# Questions at the Interface: A Minibinder Meets a MoaD/ThiS Family Protein

Our target is a MoaD/ThiS family protein from Planctomycetia, and the sequence shown may be just one domain of it. Proteins of this family are small sulfur carriers with a ubiquitin-like fold.

Target sequence: MAGPEVPDPATAGNEPRPPRVHVELFGVPRLRAGASRLAVEAADIGEALRALSRACPALLGSVLSSEGSLRPAYTLNINGQRFATDPSTPLRDGDSLIVLAVDVGG

The binder is a minibinder of 76 residues.

Starting binder sequence: SKEKIRRLIRRILTHSKLQELLQKDAEQFERELKENPGAEDADEKKEVVREDKAKIPELRKRKNAVIRELREELAQ

Predicted structure:
């Protein structure tokens, strides 16, 4: 019965947990995925898109390329505050990544 | 400061663009439903339209909060 109730401060160490990111889907992505929101673990946009392709294979070929990158008809917005598509863009725990169609016709 | 004012303006413009993109997306689905009301996925498309449109008031509320913050900054 030795000491399992002690708080575990060792988790304050140097091994950061992967950020948990919420992907929000609208329009065609939402229709194809069958869900409007899901969570993935990702430290940057590239990881988030690859995780999205694994969670929602129905997005491959339309929203995502076969390699898991975002097709040009779409863009991304972080937290409703900035647009970014560079795969190396860092993400933080609790970020919302919004997938949006870019309307070329107006 | 001028840097804060610039950041607030960019946030307002970003919210406006988000609203535009969602509105156009919902309008596209509405046109598709009108053109093919008997489609097998029509009920799912109606739900997508509802969900896309429901986000717009949330974004407008956030945009208005940033506008208020900008007004406060300009009044200093």
């Amino acid at each position: 019965m030795a000491g399992p109730e002690v708080p575990d401060p060792a988790t304050a160490g140097n091994e950061p947990r992967p950020p948990r990111v919420h992907v929000e889907l609208f329009g065609v992505p939402r229709l194809r995925a069958g869900a409007s929101r899901l969570a993935v673990e990702a430290a940057d946009i590239g990881e988030a898109l690859r995780a999205l392709s694994r969670a929602c294979p129905a997005l491959l070929g339309s929203v995502l390329s076969s390699e898991g990158s975002l097709r040009p008809a779409y863009t991304l917005n972080i937290n409703g505050q900035r647009f970014a598509t560079d795969p190396s863009t860092p993400l933080r725990d609790g970020d919302s990544l919004i997938v949006l169609a870019v309307d070329v016709g107006g | 400061s001028k840097e804060k004012i610039r950041r607030l303006i960019r946030r307002i413009l970003t919210h406006s663009k988000l609203q535009e993109l969602l509105q156009k997306d919902a309008e596209q689905f509405e046109r598709e439903l009108k053109e093919n009301p008997g489609a097998e996925d029509a009920d799912e498309k109606k739900e997508v339209v509802r969900e896309d449109k429901a986000k717009i008031p949330e974004l407008r509320k956030r945009k208005n909060a940033v506008i208020r913050e900008l007004r406060e900054e300009l009044a200093q």

Both the structures and the binding effects discussed here are computed predictions; nothing has been measured at the bench.

Where does the binder sit? Its helix 1 lies along target strands that offer F26, N77, Q81, F83, I98 and L100, with G80 in a nearby loop. Helix 2 faces the target's E24, its G27 loop, and R30 and L31 on a target helix. So the site is part greasy, part polar and part charged. Each candidate below carries one edit to the running best, and replaces it only if it is predicted to bind better.

## Helix 2, the strand floor and R30

Q: Binder residue N64 lies on helix 2 and has no steady contact with the target. Does N64->A weaken or strengthen binding to the target?

A: It is predicted to weaken it, and by a wide margin, so the starting design remains the running best. The model finds no settled placement for this candidate on the target. Since N64 touches nothing there, the contacts don't explain the loss.

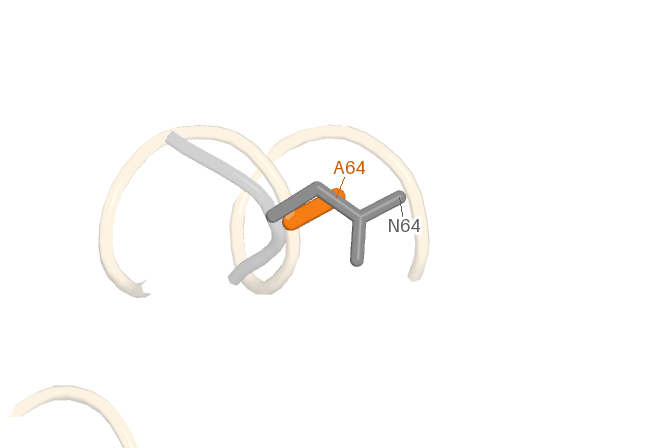
Close-up of N64->A, with no target residue close enough to be drawn; in the close-ups the old side chain is gray, the new one orange and the target's residues blue. Throughout, dashed lines are the polar contacts of just the one model drawn; a bond that most other predictions lack is treated as absent in the text.

Q: On helix 1, the binder's L22 rests against the target's F26 and L100. I'm curious whether L22->G leaves the target bound more firmly than the running best does. What would you say?

A: Far less firmly, the model predicts, and the edit is dropped. No reliable pose emerges, so there are no new contacts to read. Glycine has no side chain to offer two greasy residues, which is a likely reason.

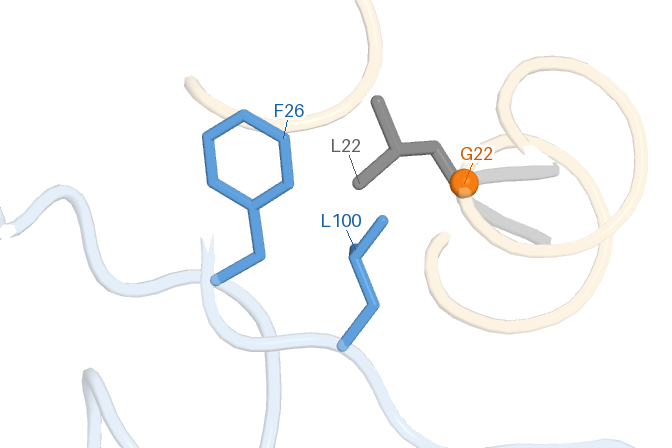
Close-up of L22->G with target residues F26 and L100.

Q: The binder's E51, on helix 2, forms a salt bridge with the target's R30. Can E51->D, which keeps the negative charge, be regarded as beneficial for engagement of the target?

A: No, it is predicted to be detrimental, though not among the heaviest losses, and the running best stands. D51 still pairs with R30 and lies against it, and the binder's E47 adds a salt bridge to the same arginine. Meanwhile V48 loses its contact with L31. Aspartate's shorter side chain may force a less comfortable arrangement.

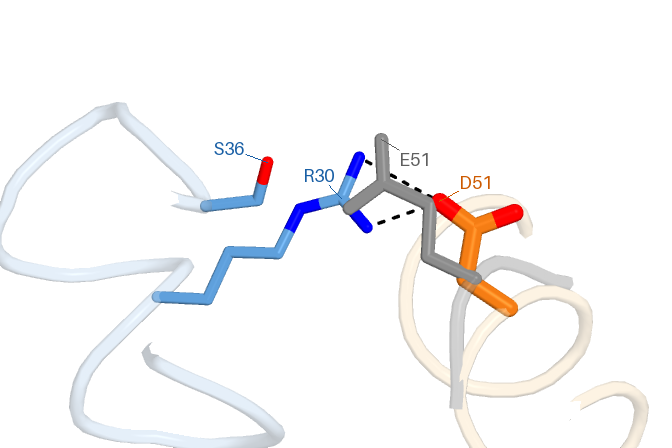
Close-up of E51->D with target residues R30 and S36.

Q: Q28 sits on helix 1 beside F29 and makes no steady contact with the target. May I ask whether the Q28->G variant binds the target less or more avidly than the running best?

A: Less avidly, by prediction, so the edit isn't kept. G28 touches nothing either, but further along the helix L18 loses its contact with F83. Glycine tends to make helices more flexible, and that may be the cause.

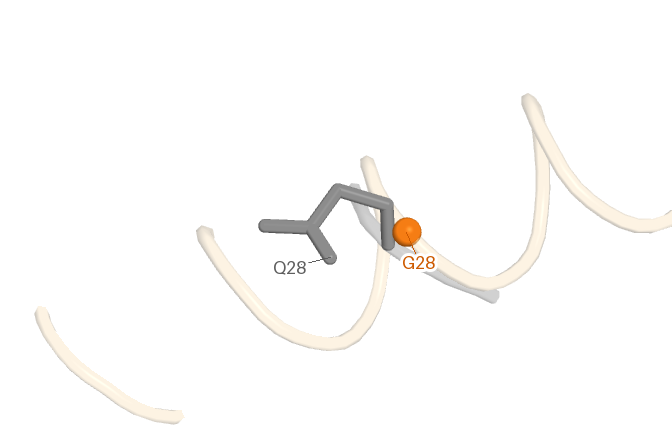
Close-up of Q28->G, with no target residue close enough to be drawn.

## The greasy patch around L100

Q: Back to L22, still set against F26 and L100. If glycine offers too little, what about a great deal more? In the computational model, does L22->W tighten or loosen the complex with the target?

A: It loosens the modelled complex severely, and the running best is unchanged. Again no dependable pose appears. Tryptophan is greasy enough, so its bulk is the likelier problem.

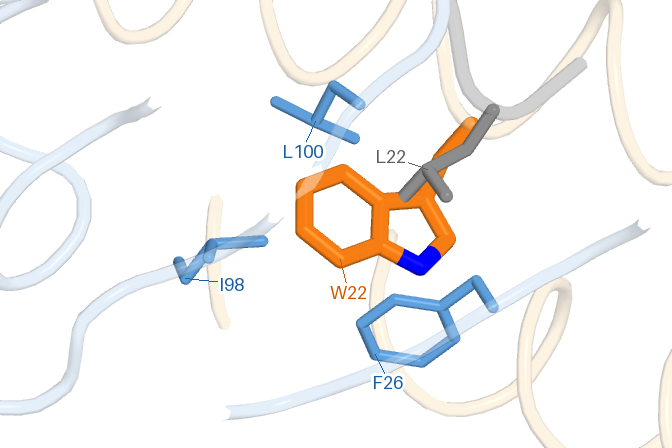
Close-up of L22->W with target residues F26, I98 and L100.

Q: One helical turn earlier, the binder's L18 touches N77, G80, F83 and L100. For my report, what is the expected effect of L18->Q on binding?

A: It is expected to diminish binding greatly, and the edit is set aside. The model can't place this candidate with confidence. Glutamine is close to leucine in size but polar, so it probably pays a price for facing F83 and L100.

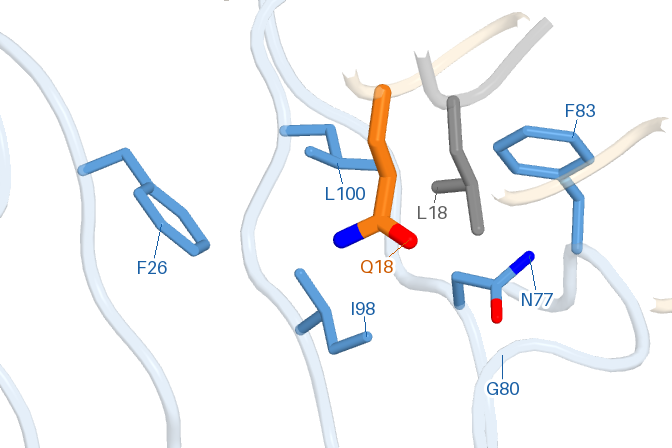
Close-up of L18->Q with target residues F26, N77, G80, F83, I98 and L100.

Q: Same position, same four neighbors, but now an aromatic residue. Does L18->F weaken or strengthen binding to the target?

A: It is predicted to strengthen it, and this candidate becomes the running best. F18 keeps G80 and L100, adds I98, and gives up N77 and F83. Elsewhere, the binder's E44 gains a salt bridge with R30. A large nonpolar side chain suits this patch, but the contacts don't settle how much of the gain is owed to the ring and how much to the new bridge.

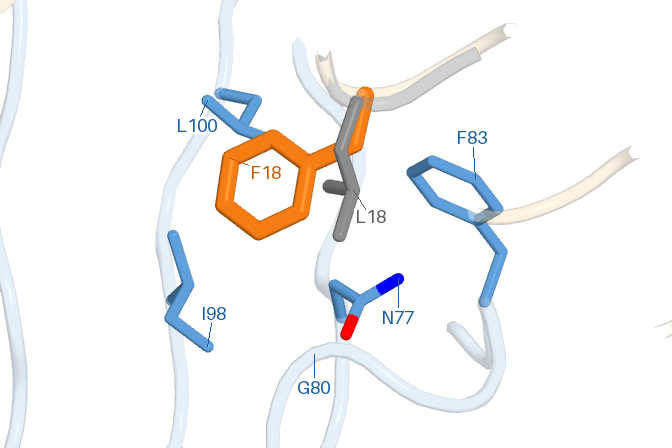
Close-up of L18->F with target residues N77, G80, F83, I98 and L100.

## R30 and, once more, L100

Q: In the running best, E44 on helix 2 pairs with the target's R30 and also touches L31. Would E44->K leave the target bound more firmly than the running best does?

A: No, much less firmly, according to the prediction, and E44 stays. K44 still touches L31, but the salt bridge is gone. A positive side chain near a positive arginine probably repels it.

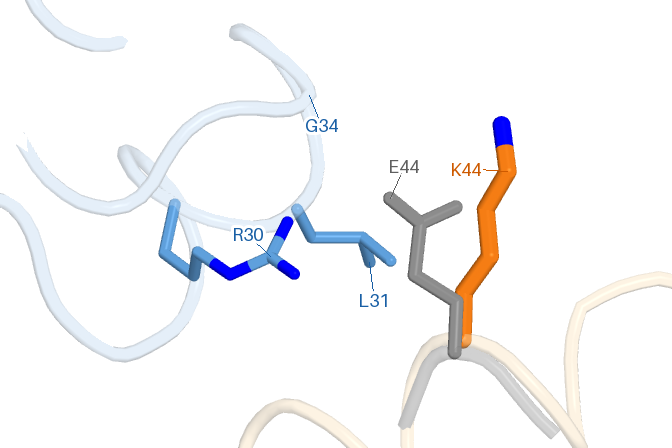
Close-up of E44->K with target residues R30, L31 and G34.

Q: Suppose the charge is removed rather than reversed. E44 has the same two partners, R30 and L31. Can E44->V be regarded as beneficial for engagement of the target?

A: No, it is predicted to be strongly detrimental, and the running best holds. The pose is too uncertain to give contacts. Valine could suit L31, but it can't pair with R30, which is the probable cost.

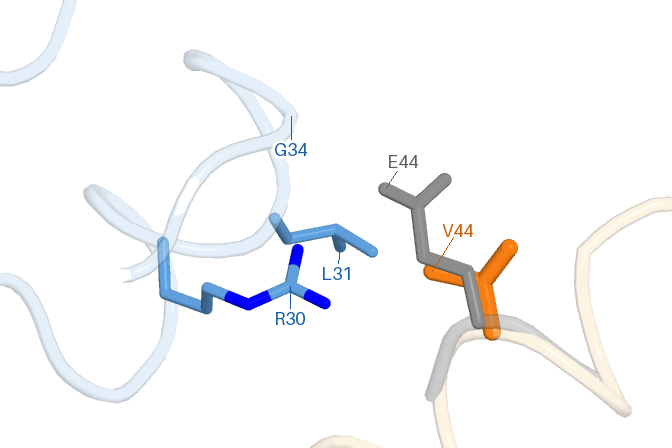
Close-up of E44->V, laid onto the earlier design's pose, with target residues R30, L31 and G34.

Q: E51 still lies against R30 and forms a salt bridge with it. Does the E51->T variant bind the target less or more avidly than the running best?

A: Far less avidly, the model suggests, so the edit goes no further. No trustworthy pose is found. Threonine is polar but uncharged, so the salt bridge can't form, a likely reason for the drop.

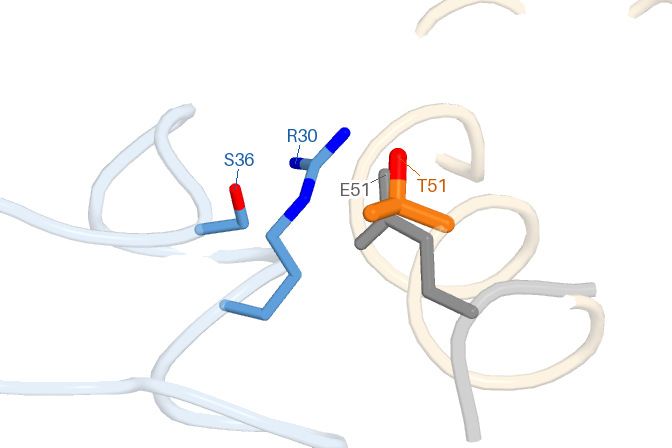
Close-up of E51->T, laid onto the earlier design's pose, with target residues R30 and S36.

Q: L22 returns, with F26 and L100 as its neighbors. In the computational model, does L22->R tighten or loosen the complex with the target?

A: It loosens the modelled complex badly, and L22 is retained. The binder has no settled position on the target. A charged side chain is likely a poor match for a phenylalanine and a leucine.

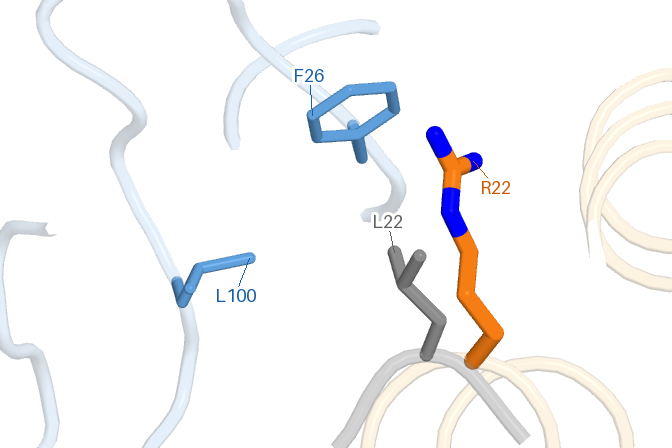
Close-up of L22->R with target residues F26 and L100.

Q: And E51, the partner of R30, with its charge turned around? What is the expected effect of E51->R on binding?

A: It is expected to diminish binding sharply, leaving the running best in place. Once more the model offers no firm pose. Arginine opposite arginine probably means repulsion where there was attraction.

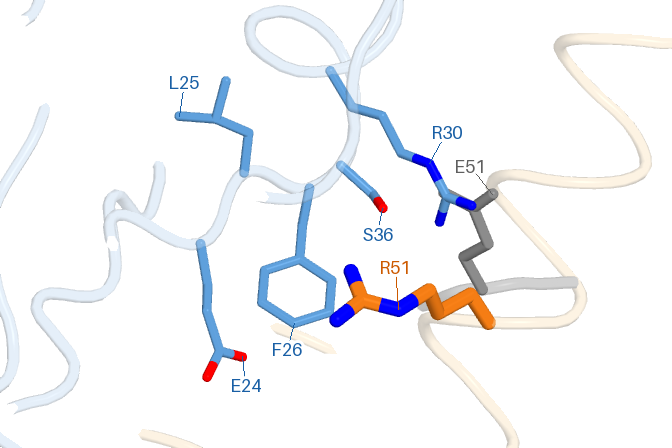
Close-up of E51->R with target residues E24, L25, F26, R30 and S36.

## The G80 loop and its strand neighbors

Q: H15 sits on helix 1 and makes only a marginal contact with the target's G80. Does H15->Y weaken or strengthen binding to the target?

A: It is predicted to strengthen it, and the edit joins L18->F in the new running best. Y15 makes a proper contact with G80, while L21 loses its touch on L100. Tyrosine's larger side chain probably covers more of the loop.

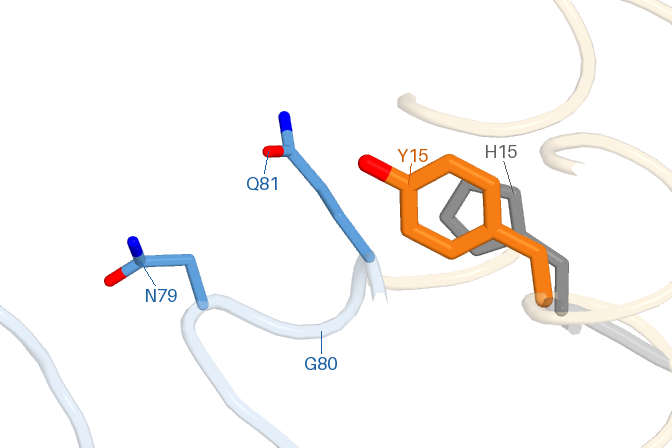
Close-up of H15->Y with target residues N79, G80 and Q81.

Q: R11, one turn before Y15, grazes the target's Q81. Would R11->Q leave the target bound more firmly than the running best does?

A: No, just about as firmly, by prediction, so R11 is kept. Q11 grazes Q81 in the same way. Y15's contact with G80 and E44's with L31 disappear, yet the predicted binding hardly moves, and the contacts don't say why.

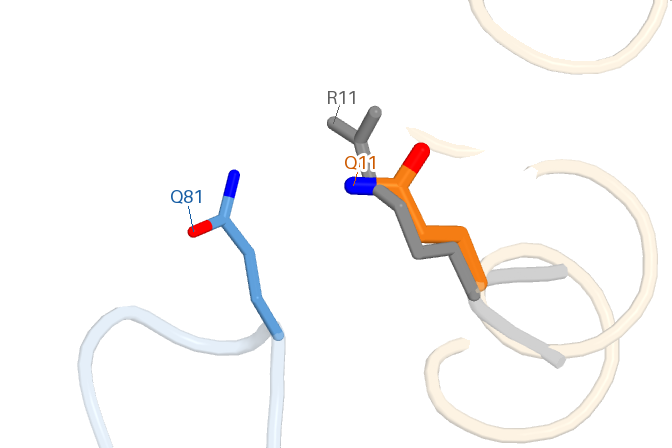
Close-up of R11->Q with target residue Q81.

Q: T14, beside Y15, touches Q81 and F83. Can T14->S, which removes a methyl group but keeps the hydroxyl, be regarded as beneficial for engagement of the target?

A: Yes, it is predicted to be beneficial, and it is carried forward. S14 keeps both contacts and adds hydrogen bonds to N77 and to the backbone of G80 and R82. Around it, R11 and Y15 now rest on Q81, and F18 gains F26 but loses N77. The smaller serine may let the hydroxyl come closer to its partners.

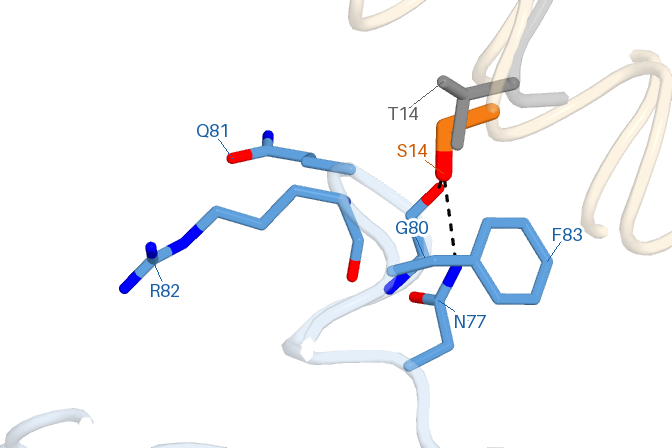
Close-up of T14->S with target residues N77, G80, Q81, R82 and F83.

Q: F18 now touches F26, G80, I98 and L100. Does the F18->I variant bind the target less or more avidly than the running best?

A: About equally avidly, the model predicts, so F18 stays. I18 holds G80 and L100, and trades F26 and I98 for N77 and F83. Both side chains are nonpolar, which may be what matters most here.

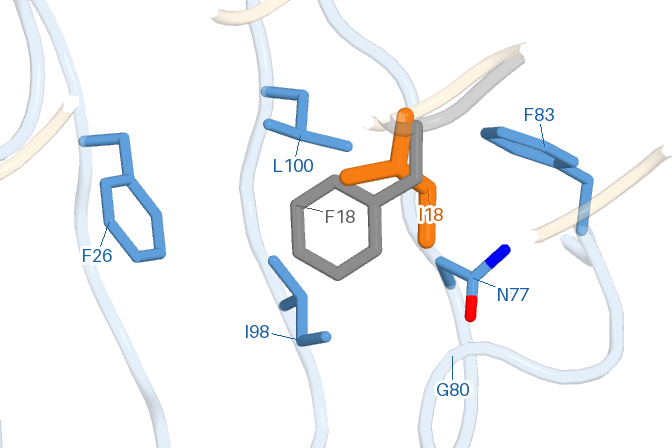
Close-up of F18->I with target residues F26, N77, G80, F83, I98 and L100.

## The whole interface

The overall best is therefore the candidate that brought in T14->S. It carries three edits, L18->F, H15->Y and T14->S, and its predicted binding is far better than that of the starting design.

Final binder sequence: SKEKIRRLIRRILSYSKFQELLQKDAEQFERELKENPGAEDADEKKEVVREDKAKIPELRKRKNAVIRELREELAQ

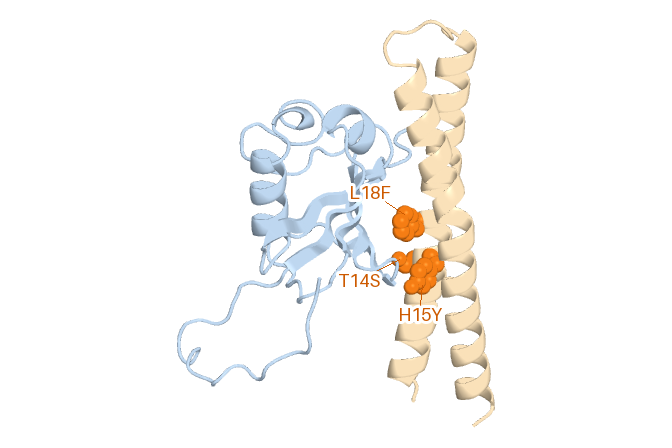
The whole final complex, with the target pale blue, the binder pale orange, and the side chains that differ from the start shown as orange spheres.

So what does this target want from a binder? Against F26 and L100, the predictions favor leucine at position 22: glycine, tryptophan and arginine all fail there, so avoid the tiny, the very bulky and the charged. Position 18 is more forgiving. It wants a sizable nonpolar side chain, with phenylalanine ahead of leucine and level with isoleucine, but not polar glutamine.

Opposite R30, the predictions favor glutamate at both 44 and 51. Positive or uncharged replacements lose heavily at each, and even aspartate at 51 costs something. A negative charge matters there, and its reach may too.

Near G80 and Q81, the predictions favor tyrosine at 15 and serine at 14, though each rests on a single comparison. Position 11 accepts arginine or glutamine about equally.

Finally, what of residues that touch nothing? N64->A and Q28->G are both predicted to hurt, so a position without contacts shouldn't be assumed free to change.